# Mutating a nanobody against a Pseudovibrio DUF2293 protein

The target is a DUF2293 domain-containing protein from Pseudovibrio.

Target sequence: MGKTKRQQGVTQALQAQVPFVPYSDALEIRRKANQPHLRKLPGHIAVFLAVTSYVRHQYTDYDQLLDTGLDRDAARYCVAADMETVIADWGGRITAEELLATSQQSGEQDQSILSTNTNDPDKG

Starting nanobody, numbered sequentially rather than by an antibody scheme: EVQLVESGGGLVQPGRSLTLSCAASGFNFIYYVKGWYRQAPGKQRELVAAIFARVTDYADSVKGRFTISRDNAKNSIYLQMNSLRPEDTALYYCAAYRPSTGEEYWGQGTQVTVSS

This is the structural model for those sequences.
Amino acid sequence: MGKTKRQQGVTQALQAQVPFVPYSDALEIRRKANQPHLRKLPGHIAVFLAVTSYVRHQYTDYDQLLDTGLDRDAARYCVAADMETVIADWGGRITAEELLATSQQSGEQDQSILSTNTNDPDKG
Amino acid sequence: EVQLVESGGGLVQPGRSLTLSCAASGFNFIYYVKGWYRQAPGKQRELVAAIFARVTDYADSVKGRFTISRDNAKNSIYLQMNSLRPEDTALYYCAAYRPSTGEEYWGQGTQVTVSS
């Protein structure tokens, strides 16, 4: 009885979208899907955005590309195929086109998945 | 100036179909999570359907009967409502939400009444 209807919906959406995601990755993605800016969204959409953001930061060279000075759109373009491969290994079917669209939803800069802080959401 | 304008509501008999439309102006709809919500008298507003890219989510009560779709070139979303029931009677709202900024926009609503 400790889980909310929201948490159950997120768990169901995660299993539907990436059924073979490793357990430790699933825990972090569930936390990300329940962050304030995603918590307002229905479970399937929140999970879609959380999976894509998590994979980009944790399973690609995205952050390293940004550190070399590559702009965000170029970095996201460079890693989209790698992300599609990771998601396919997890049993998901998120295309590179969909991955590039989600970068617009996460704003100007992706947030840390390790954050325990509320962040300031005022980026437009 | 940002606007969401719904259309297509009306009075219909049970079992019939309606299509709702929502056109956005003053901003690019593609960057927002788009959705249809409804509110019946005396009840809280509830999600009906949402869409971003090709990912959709539906309320259990409408799954299999309602279909949300989008036309990015027209900056619009639609709700195809089939097999309408009296409990679908409500004021239907179009909404857009941008998670990165918290921006949230609502239309004024279009009334759907299902009655014999």

Every structure here is a computed model of the binder with its target, and every binding outcome is a prediction from those models, not a measurement.

## The CDR2 side of the interface

Trial 1 puts tyrosine in place of the binder's Arg54, and predicted binding is essentially unchanged. Arginine forms a salt bridge with target Glu98 and a hydrogen bond to the backbone of target Arg93, while tyrosine simply rests against Glu98. Those polar contacts apparently add little, as often happens when water can compete for them. The starting design remains the incumbent, the design on which the next mutation is made.

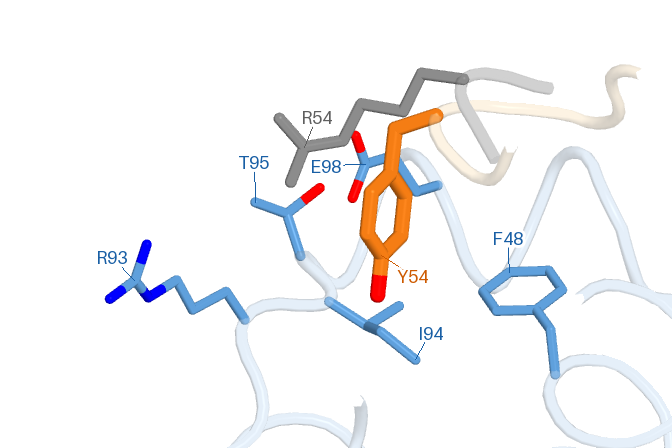
Tyrosine in place of Arg54, with the old side chain gray, the new one orange, and target residues including Arg93 and Glu98 blue. These views use one predicted model apiece and draw its polar contacts as dashes; the text goes by what most predictions agree on, which may be fewer bonds.

Trial 2, leucine in place of Phe52, is predicted to boost binding. The phenylalanine lies against a hydrophobic patch on a target helix, made of Ile45, Phe48 and Leu49, and also reaches target Thr102 and Gln105. Leucine keeps the patch and gives up the polar neighbors as the binder shifts. A smaller aliphatic side chain may let CDR2 settle more comfortably on the helix. Leu52 is carried forward.

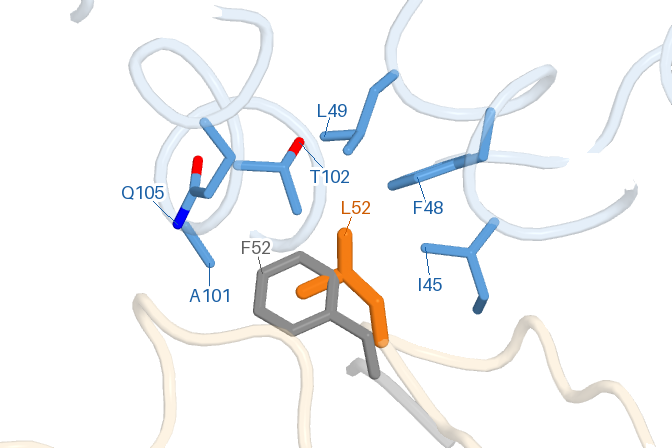
Leucine in place of Phe52, with target Ile45, Phe48, Leu49, Thr102 and Gln105.

In trial 3, tryptophan in place of Asp57 is computed to be highly unfavorable. The aspartate sits against target Pro42 and His44 and hydrogen-bonds to the backbone of Gly43 and His44, where that same helix begins. A helix's first turn has unpaired backbone NH groups, which suit a carboxylate well. Tryptophan cannot accept such bonds and is much bulkier, and the variant has no reliable modeled position on the target. Asp57 stays.

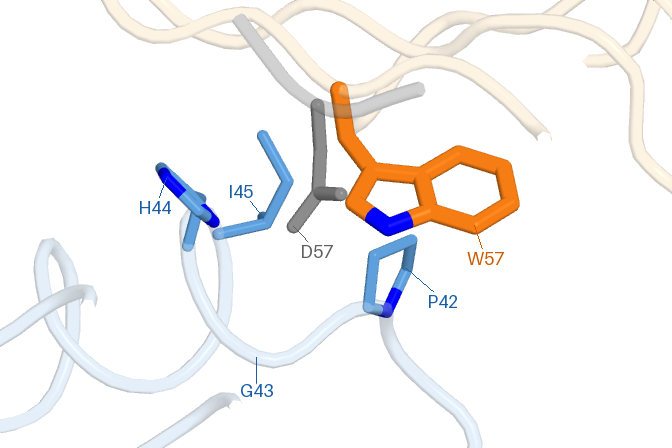
Tryptophan in place of Asp57, with target Pro42, Gly43, His44 and Ile45.

Trial 4 combines tryptophan in place of Leu52 with valine in place of Pro99 in CDR3, giving a far poorer predicted binder. In the incumbent, Leu52 covers the hydrophobic patch, while Pro99 meets target Leu41 and Leu49. The mutant complex is too uncertain to yield contacts. Tryptophan might crowd the patch, or losing proline might loosen CDR3, but the trial cannot separate these possibilities. Neither mutation is kept.

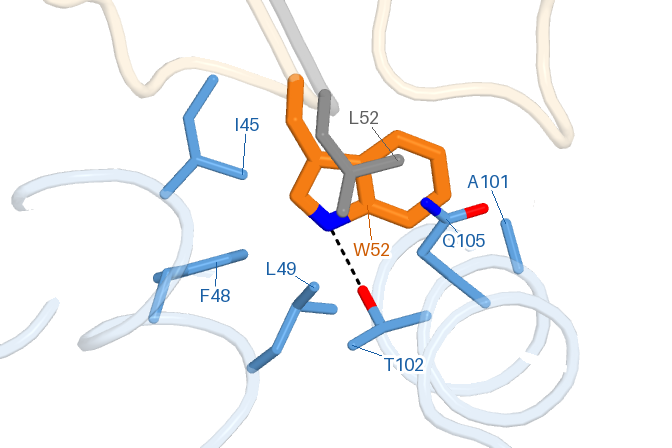
Tryptophan in place of Leu52, with target Ile45, Phe48 and Leu49.

Serine in place of Asp57, in trial 5, is predicted to diminish binding sharply. Where aspartate holds the backbone of target Gly43 and His44, serine again leaves the binder without a dependable placement. Since a small polar residue fails as a large aromatic one does, bulk alone is not the explanation. The site probably needs aspartate's charge and hydrogen-bonding geometry, which the incumbent retains.

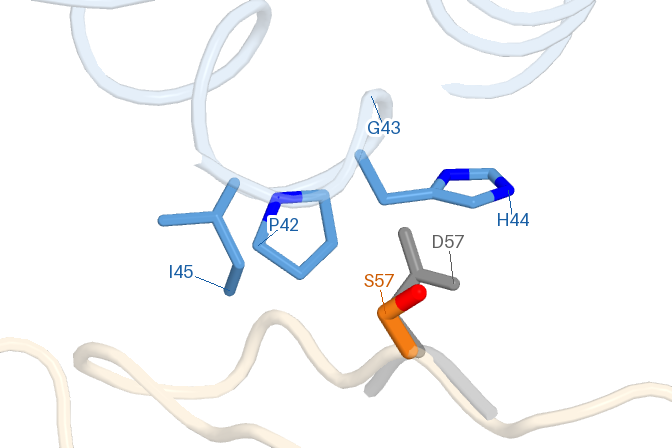
Serine in place of Asp57, with target residues Pro42 through Ile45.

## CDR1 and the neighboring loops

Trial 6 introduces arginine in place of Ile30 and glycine in place of Lys34 in CDR1, plus glutamate in place of Ser100 in CDR3. The combination is computed to be favorable, and all three mutations join the incumbent.

Their own contacts explain little. Ile30 grazes target Ala101 and Gln105, and Arg30 grazes only Ala101. Position 34 has no consistent partner before or after, and position 100 trades contact with target Leu114 for a faint approach to Gly124. The binder does move, however: its Pro99 meets target Leu38 and its Glu104 forms a salt bridge with target Lys40, while its Ala53 leaves target Phe48. The gain may come from this repositioning, and no single mutation can be credited.

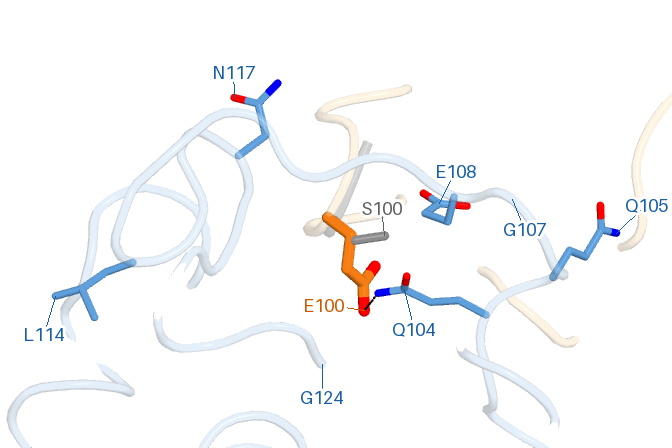
Glutamate in place of Ser100, with target residues including Gln105, Leu114 and Gly124.

Trial 7 has alanine in place of Tyr31, leucine in place of Ile51 and threonine in place of Leu52. It is a much poorer predicted binder and is set aside. Tyr31 lies against target Gln105, whereas Ala31 meets Thr102 in a shifted complex. Position 51 only skims target Ile45 either way. Thr52 keeps target Ile45 and Phe48 but loses Leu49 and Thr102, which Leu52 reaches in the incumbent.

Binder Arg54 gains contact with target Phe48, but binder Arg98 comes close to target Arg76, another positive charge. Thinner coverage of the patch, the missing aromatic ring and charge repulsion could each contribute.

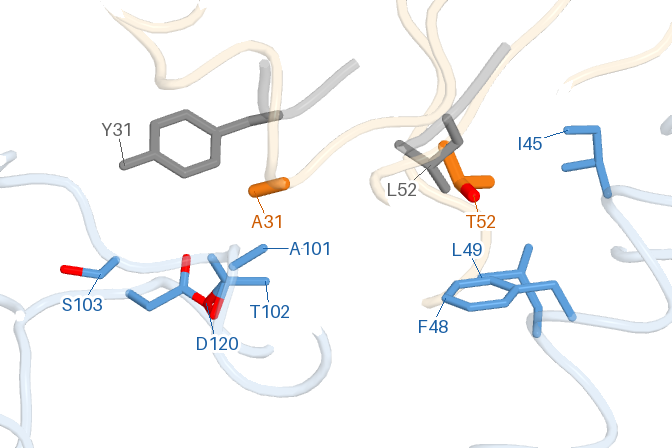
Alanine in place of Tyr31 and threonine in place of Leu52, with target Ile45, Phe48, Leu49 and Thr102.

## The CDR3 loop

With alanine in place of Tyr97, trial 8 is predicted to diminish binding. The tyrosine lies along target Lys40 and Leu41 and hydrogen-bonds to the backbone of His37, while alanine makes no lasting contact. The effect spreads: binder Val33 loses target Leu41, binder Pro99 moves from Leu38 to Leu41, and the salt bridge from binder Glu104 to Lys40 disappears. Tyr97 seems both to grip this helix and to keep its neighbors aligned, and it stays.

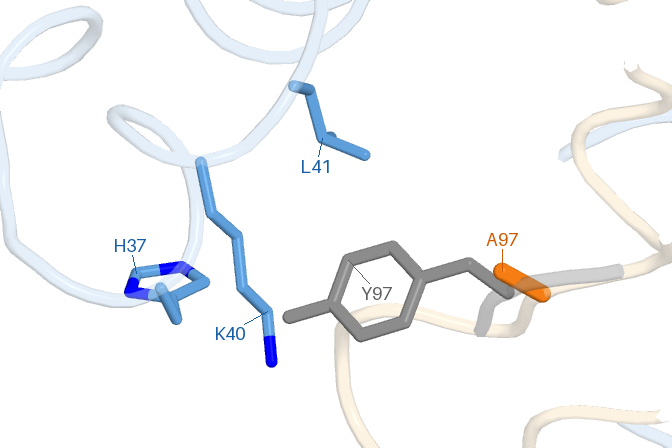
Alanine in place of Tyr97, with target His37, Lys40 and Leu41.

Trial 9, arginine in place of Thr101, is computed to be unfavorable. Threonine only brushes target Asn117, and arginine makes similarly glancing contacts with Gln104, Asn119, Asp120 and Pro121. The binder shifts, bringing its Pro99 onto target Leu41. The long charged side chain finds no firm partner, though the contacts give no clear cause for the decline. The incumbent stands.

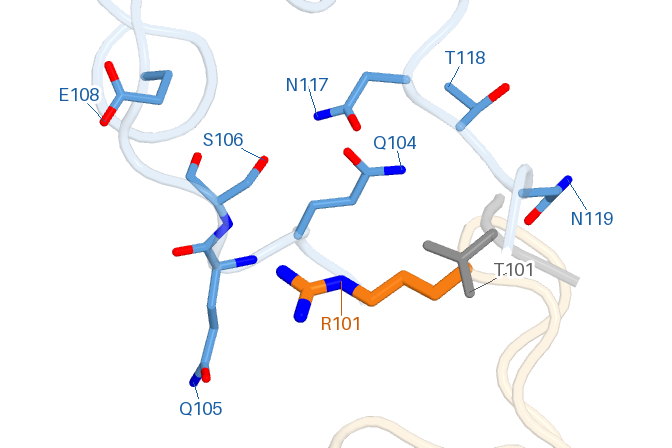
Arginine in place of Thr101, with target residues including Gln104, Asn117 and Asn119.

Trial 10 pairs aspartate in place of Glu100 with phenylalanine in place of Thr101, and the result is a poorer predicted binder. Position 100 exchanges its faint contact with target Gly124 for one with His37. Phe101 loses threonine's brush with Asn117 and finds nothing consistent, although the shifted binder brings Trp106 against target Pro121. An aromatic ring with nothing to cover presumably offers little, but either mutation could be responsible. Both are dropped.

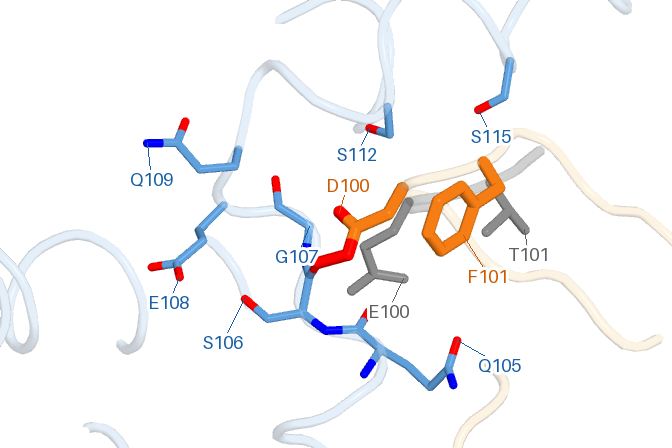
Aspartate in place of Glu100 and phenylalanine in place of Thr101, with target residues including Gln105, Glu108 and Ser112.

Threonine in place of Glu100, the only mutation in trial 11, is predicted to diminish binding. Threonine actually makes more direct contact than glutamate, settling against target Glu108. But the binder moves: its Tyr97 loses the hydrogen bond to target His37, its Val33 leaves Leu41, and its Pro99 trades Leu38 for Leu49. Glu100 is retained, and may matter more for how the loop sits than for anything it touches.

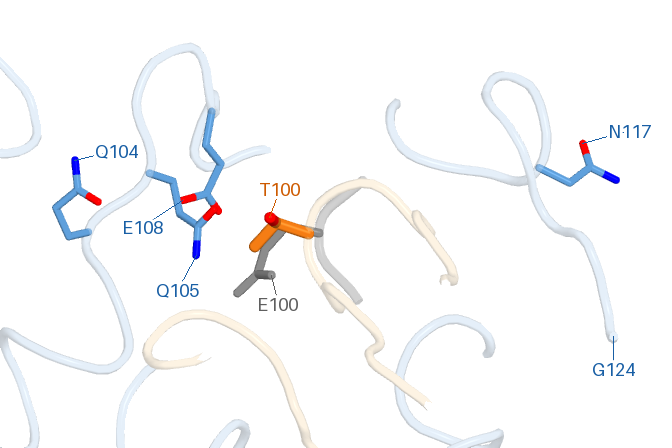
Threonine in place of Glu100, with target residues including Glu108 and Gly124.

## Across CDR1 and CDR2

Trial 12 puts isoleucine in place of Asn28 and glycine in place of Arg54, producing a better predicted binder. Asn28 has no regular partner, whereas Ile28 lies against target Glu108 and Asp110, presumably along their nonpolar carbons. Gly54 gives up the salt bridge to target Glu98, which already looks dispensable in trial 1.

Elsewhere, binder Arg30 gains a salt bridge to target Glu108, and binder Tyr31 and Arg98 both meet target Ile113. Fuller engagement of this stretch of the target plausibly explains the gain, though neither mutation is tested alone. Both enter the incumbent.

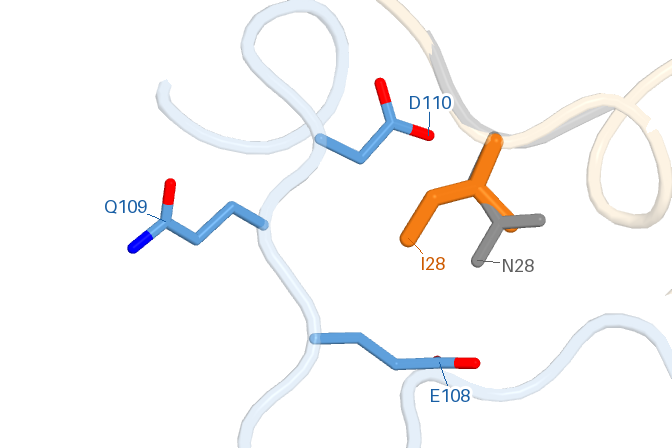
Isoleucine in place of Asn28, with the old binder laid onto the new pose beside target Glu108, Gln109 and Asp110.

In trial 13, serine in place of Val33 and threonine in place of Asp57 are together computed to be unfavorable. Valine sits against target Leu41 and Ile45, which the smaller, polar serine hardly reaches. Thr57 contacts target Pro42 and Ile45 but makes none of aspartate's hydrogen bonds to Gly43 and His44.

Binder Arg30 and Tyr97 pick up contacts with target Ala101 and His37, respectively. Against that, binder Tyr31 loses Ile113, Leu52 loses Thr102, and Asp60 loses its salt bridge to target Lys5. The result fits a need for aspartate at 57, though Ser33 may share the blame. The incumbent is unchanged.

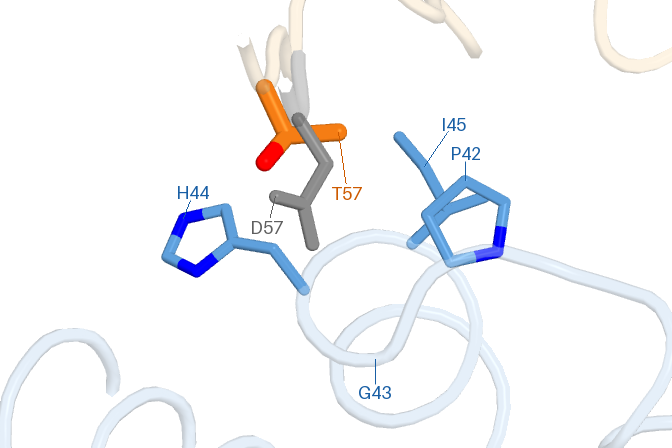
Threonine in place of Asp57, with target Pro42, Gly43, His44 and Ile45.

## Charged residues around the loops

Trial 14 uses isoleucine in place of Arg30 and asparagine in place of Arg98, and is predicted to diminish binding greatly. By now Arg30 hydrogen-bonds to the backbone of target Ala101 and Ser103, rests on Gln105 and pairs with Glu108. Isoleucine has neither the charge nor the side-chain donors for this, and makes no stable contact. Binder Ile28 also loses target Glu108 and Asp110, while Tyr31 moves from target Thr102 to Ala101, Gln104 and Gln105.

Asn98 exchanges contact with target Ile113, and an awkward closeness to target Arg72, for a hydrogen bond to Gln105. That looks like a tolerable trade, so losing Arg30 is the likelier cause, although it is not isolated. Both arginines stay.

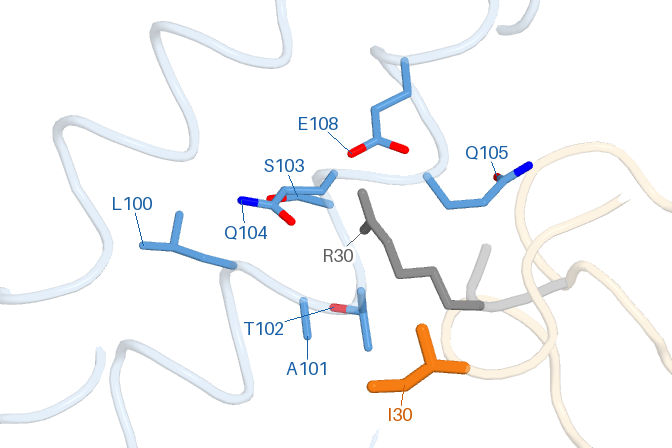
Isoleucine in place of Arg30, with target Ala101, Ser103, Gln105 and Glu108.

Trial 15 brings tyrosine in place of Asp57, tryptophan in place of Tyr97 and arginine in place of Glu100. The set is computed to be strongly unfavorable and is discarded. No trustworthy arrangement of the complex emerges, so only the old contacts can be read: Asp57 at target Gly43 and His44, Tyr97 at His37, Lys40 and Leu41, and Glu100 lightly near Arg76 and Asp120. Given trials 3 and 5, replacing Asp57 could be enough, so little can be concluded about the other two mutations.

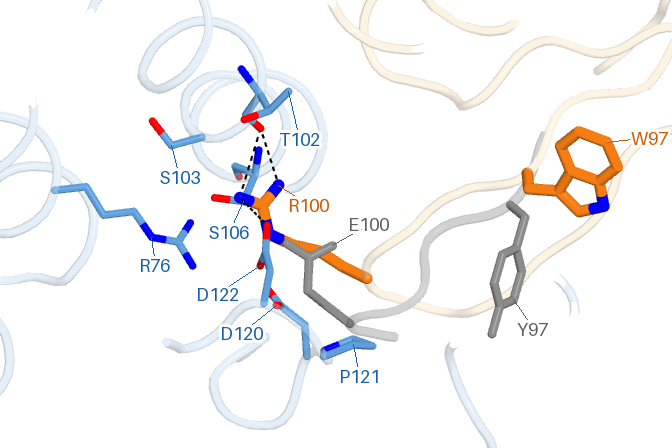
Arginine in place of Glu100 and tryptophan in place of Tyr97, with target residues including Arg76 and Asp120.

Histidine in place of Glu100 and lysine in place of Glu103 make trial 16 a far poorer predicted binder. His100 loses glutamate's slight contacts with target Arg76 and Asp120. Glu103 rests on target Ser112, whereas Lys103 merely skims Asp110. Binder Pro99 gains target Leu49, but CDR1 loosens: Ile28 leaves target Asp110, and Arg30 loses both its hydrogen bond to Ala101 and its salt bridge to Glu108. Making CDR3 more positive may disturb how this target segment lies across the two loops. Neither mutation is kept.

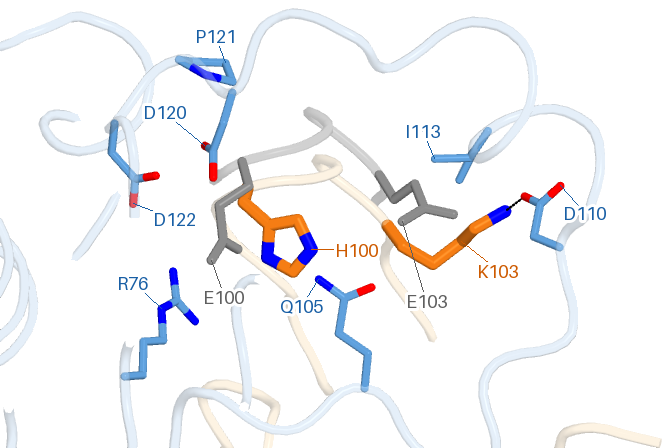
Histidine in place of Glu100 and lysine in place of Glu103, with target Arg76, Asp110 and Asp120.

## The whole interface

The best design is the incumbent from trial 12, a far better predicted binder than the starting nanobody. It carries the new residues Ile28, Arg30, Gly34, Leu52, Gly54 and Glu100, and its interface is modeled with confidence.

Final sequence: EVQLVESGGGLVQPGRSLTLSCAASGFIFRYYVGGWYRQAPGKQRELVAAILAGVTDYADSVKGRFTISRDNAKNSIYLQMNSLRPEDTALYYCAAYRPETGEEYWGQGTQVTVSS

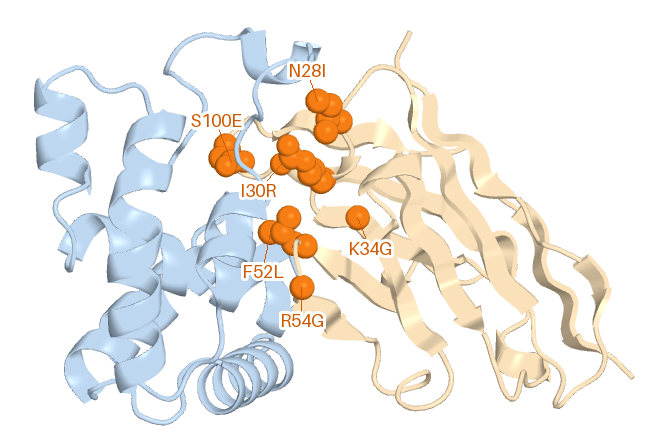
The final complex, with the target pale blue, the binder pale orange and the side chains that differ from the start as orange spheres.

The predictions most clearly favor aspartate at binder position 57, bonded to the helix backbone at target Gly43 and His44. Beside it, they favor a medium-sized hydrophobic residue at 52, with leucine covering target Ile45, Phe48 and Leu49, and binder Val33, Ala50 and Val55 extending the nonpolar surface. Tyrosine at 97 supplies both a ring for target Lys40 and Leu41 and a hydrogen bond to His37.

In CDR1, the favored design sets Ile28, Arg30 and Tyr31 against the target stretch from Ala101 to Ile113, though the evidence for each comes from combined mutations. In CDR3, it keeps glutamates at 100, 103 and 104, the last paired with target Lys40. Position 54 does not appear to need its salt bridge.

The predictions argue against replacing Asp57, trimming Tyr97 to alanine, or putting threonine at 100 or arginine at 101. Less directly, they disfavor a very large or a small polar residue at 52, the loss of Arg30, and a more positive CDR3.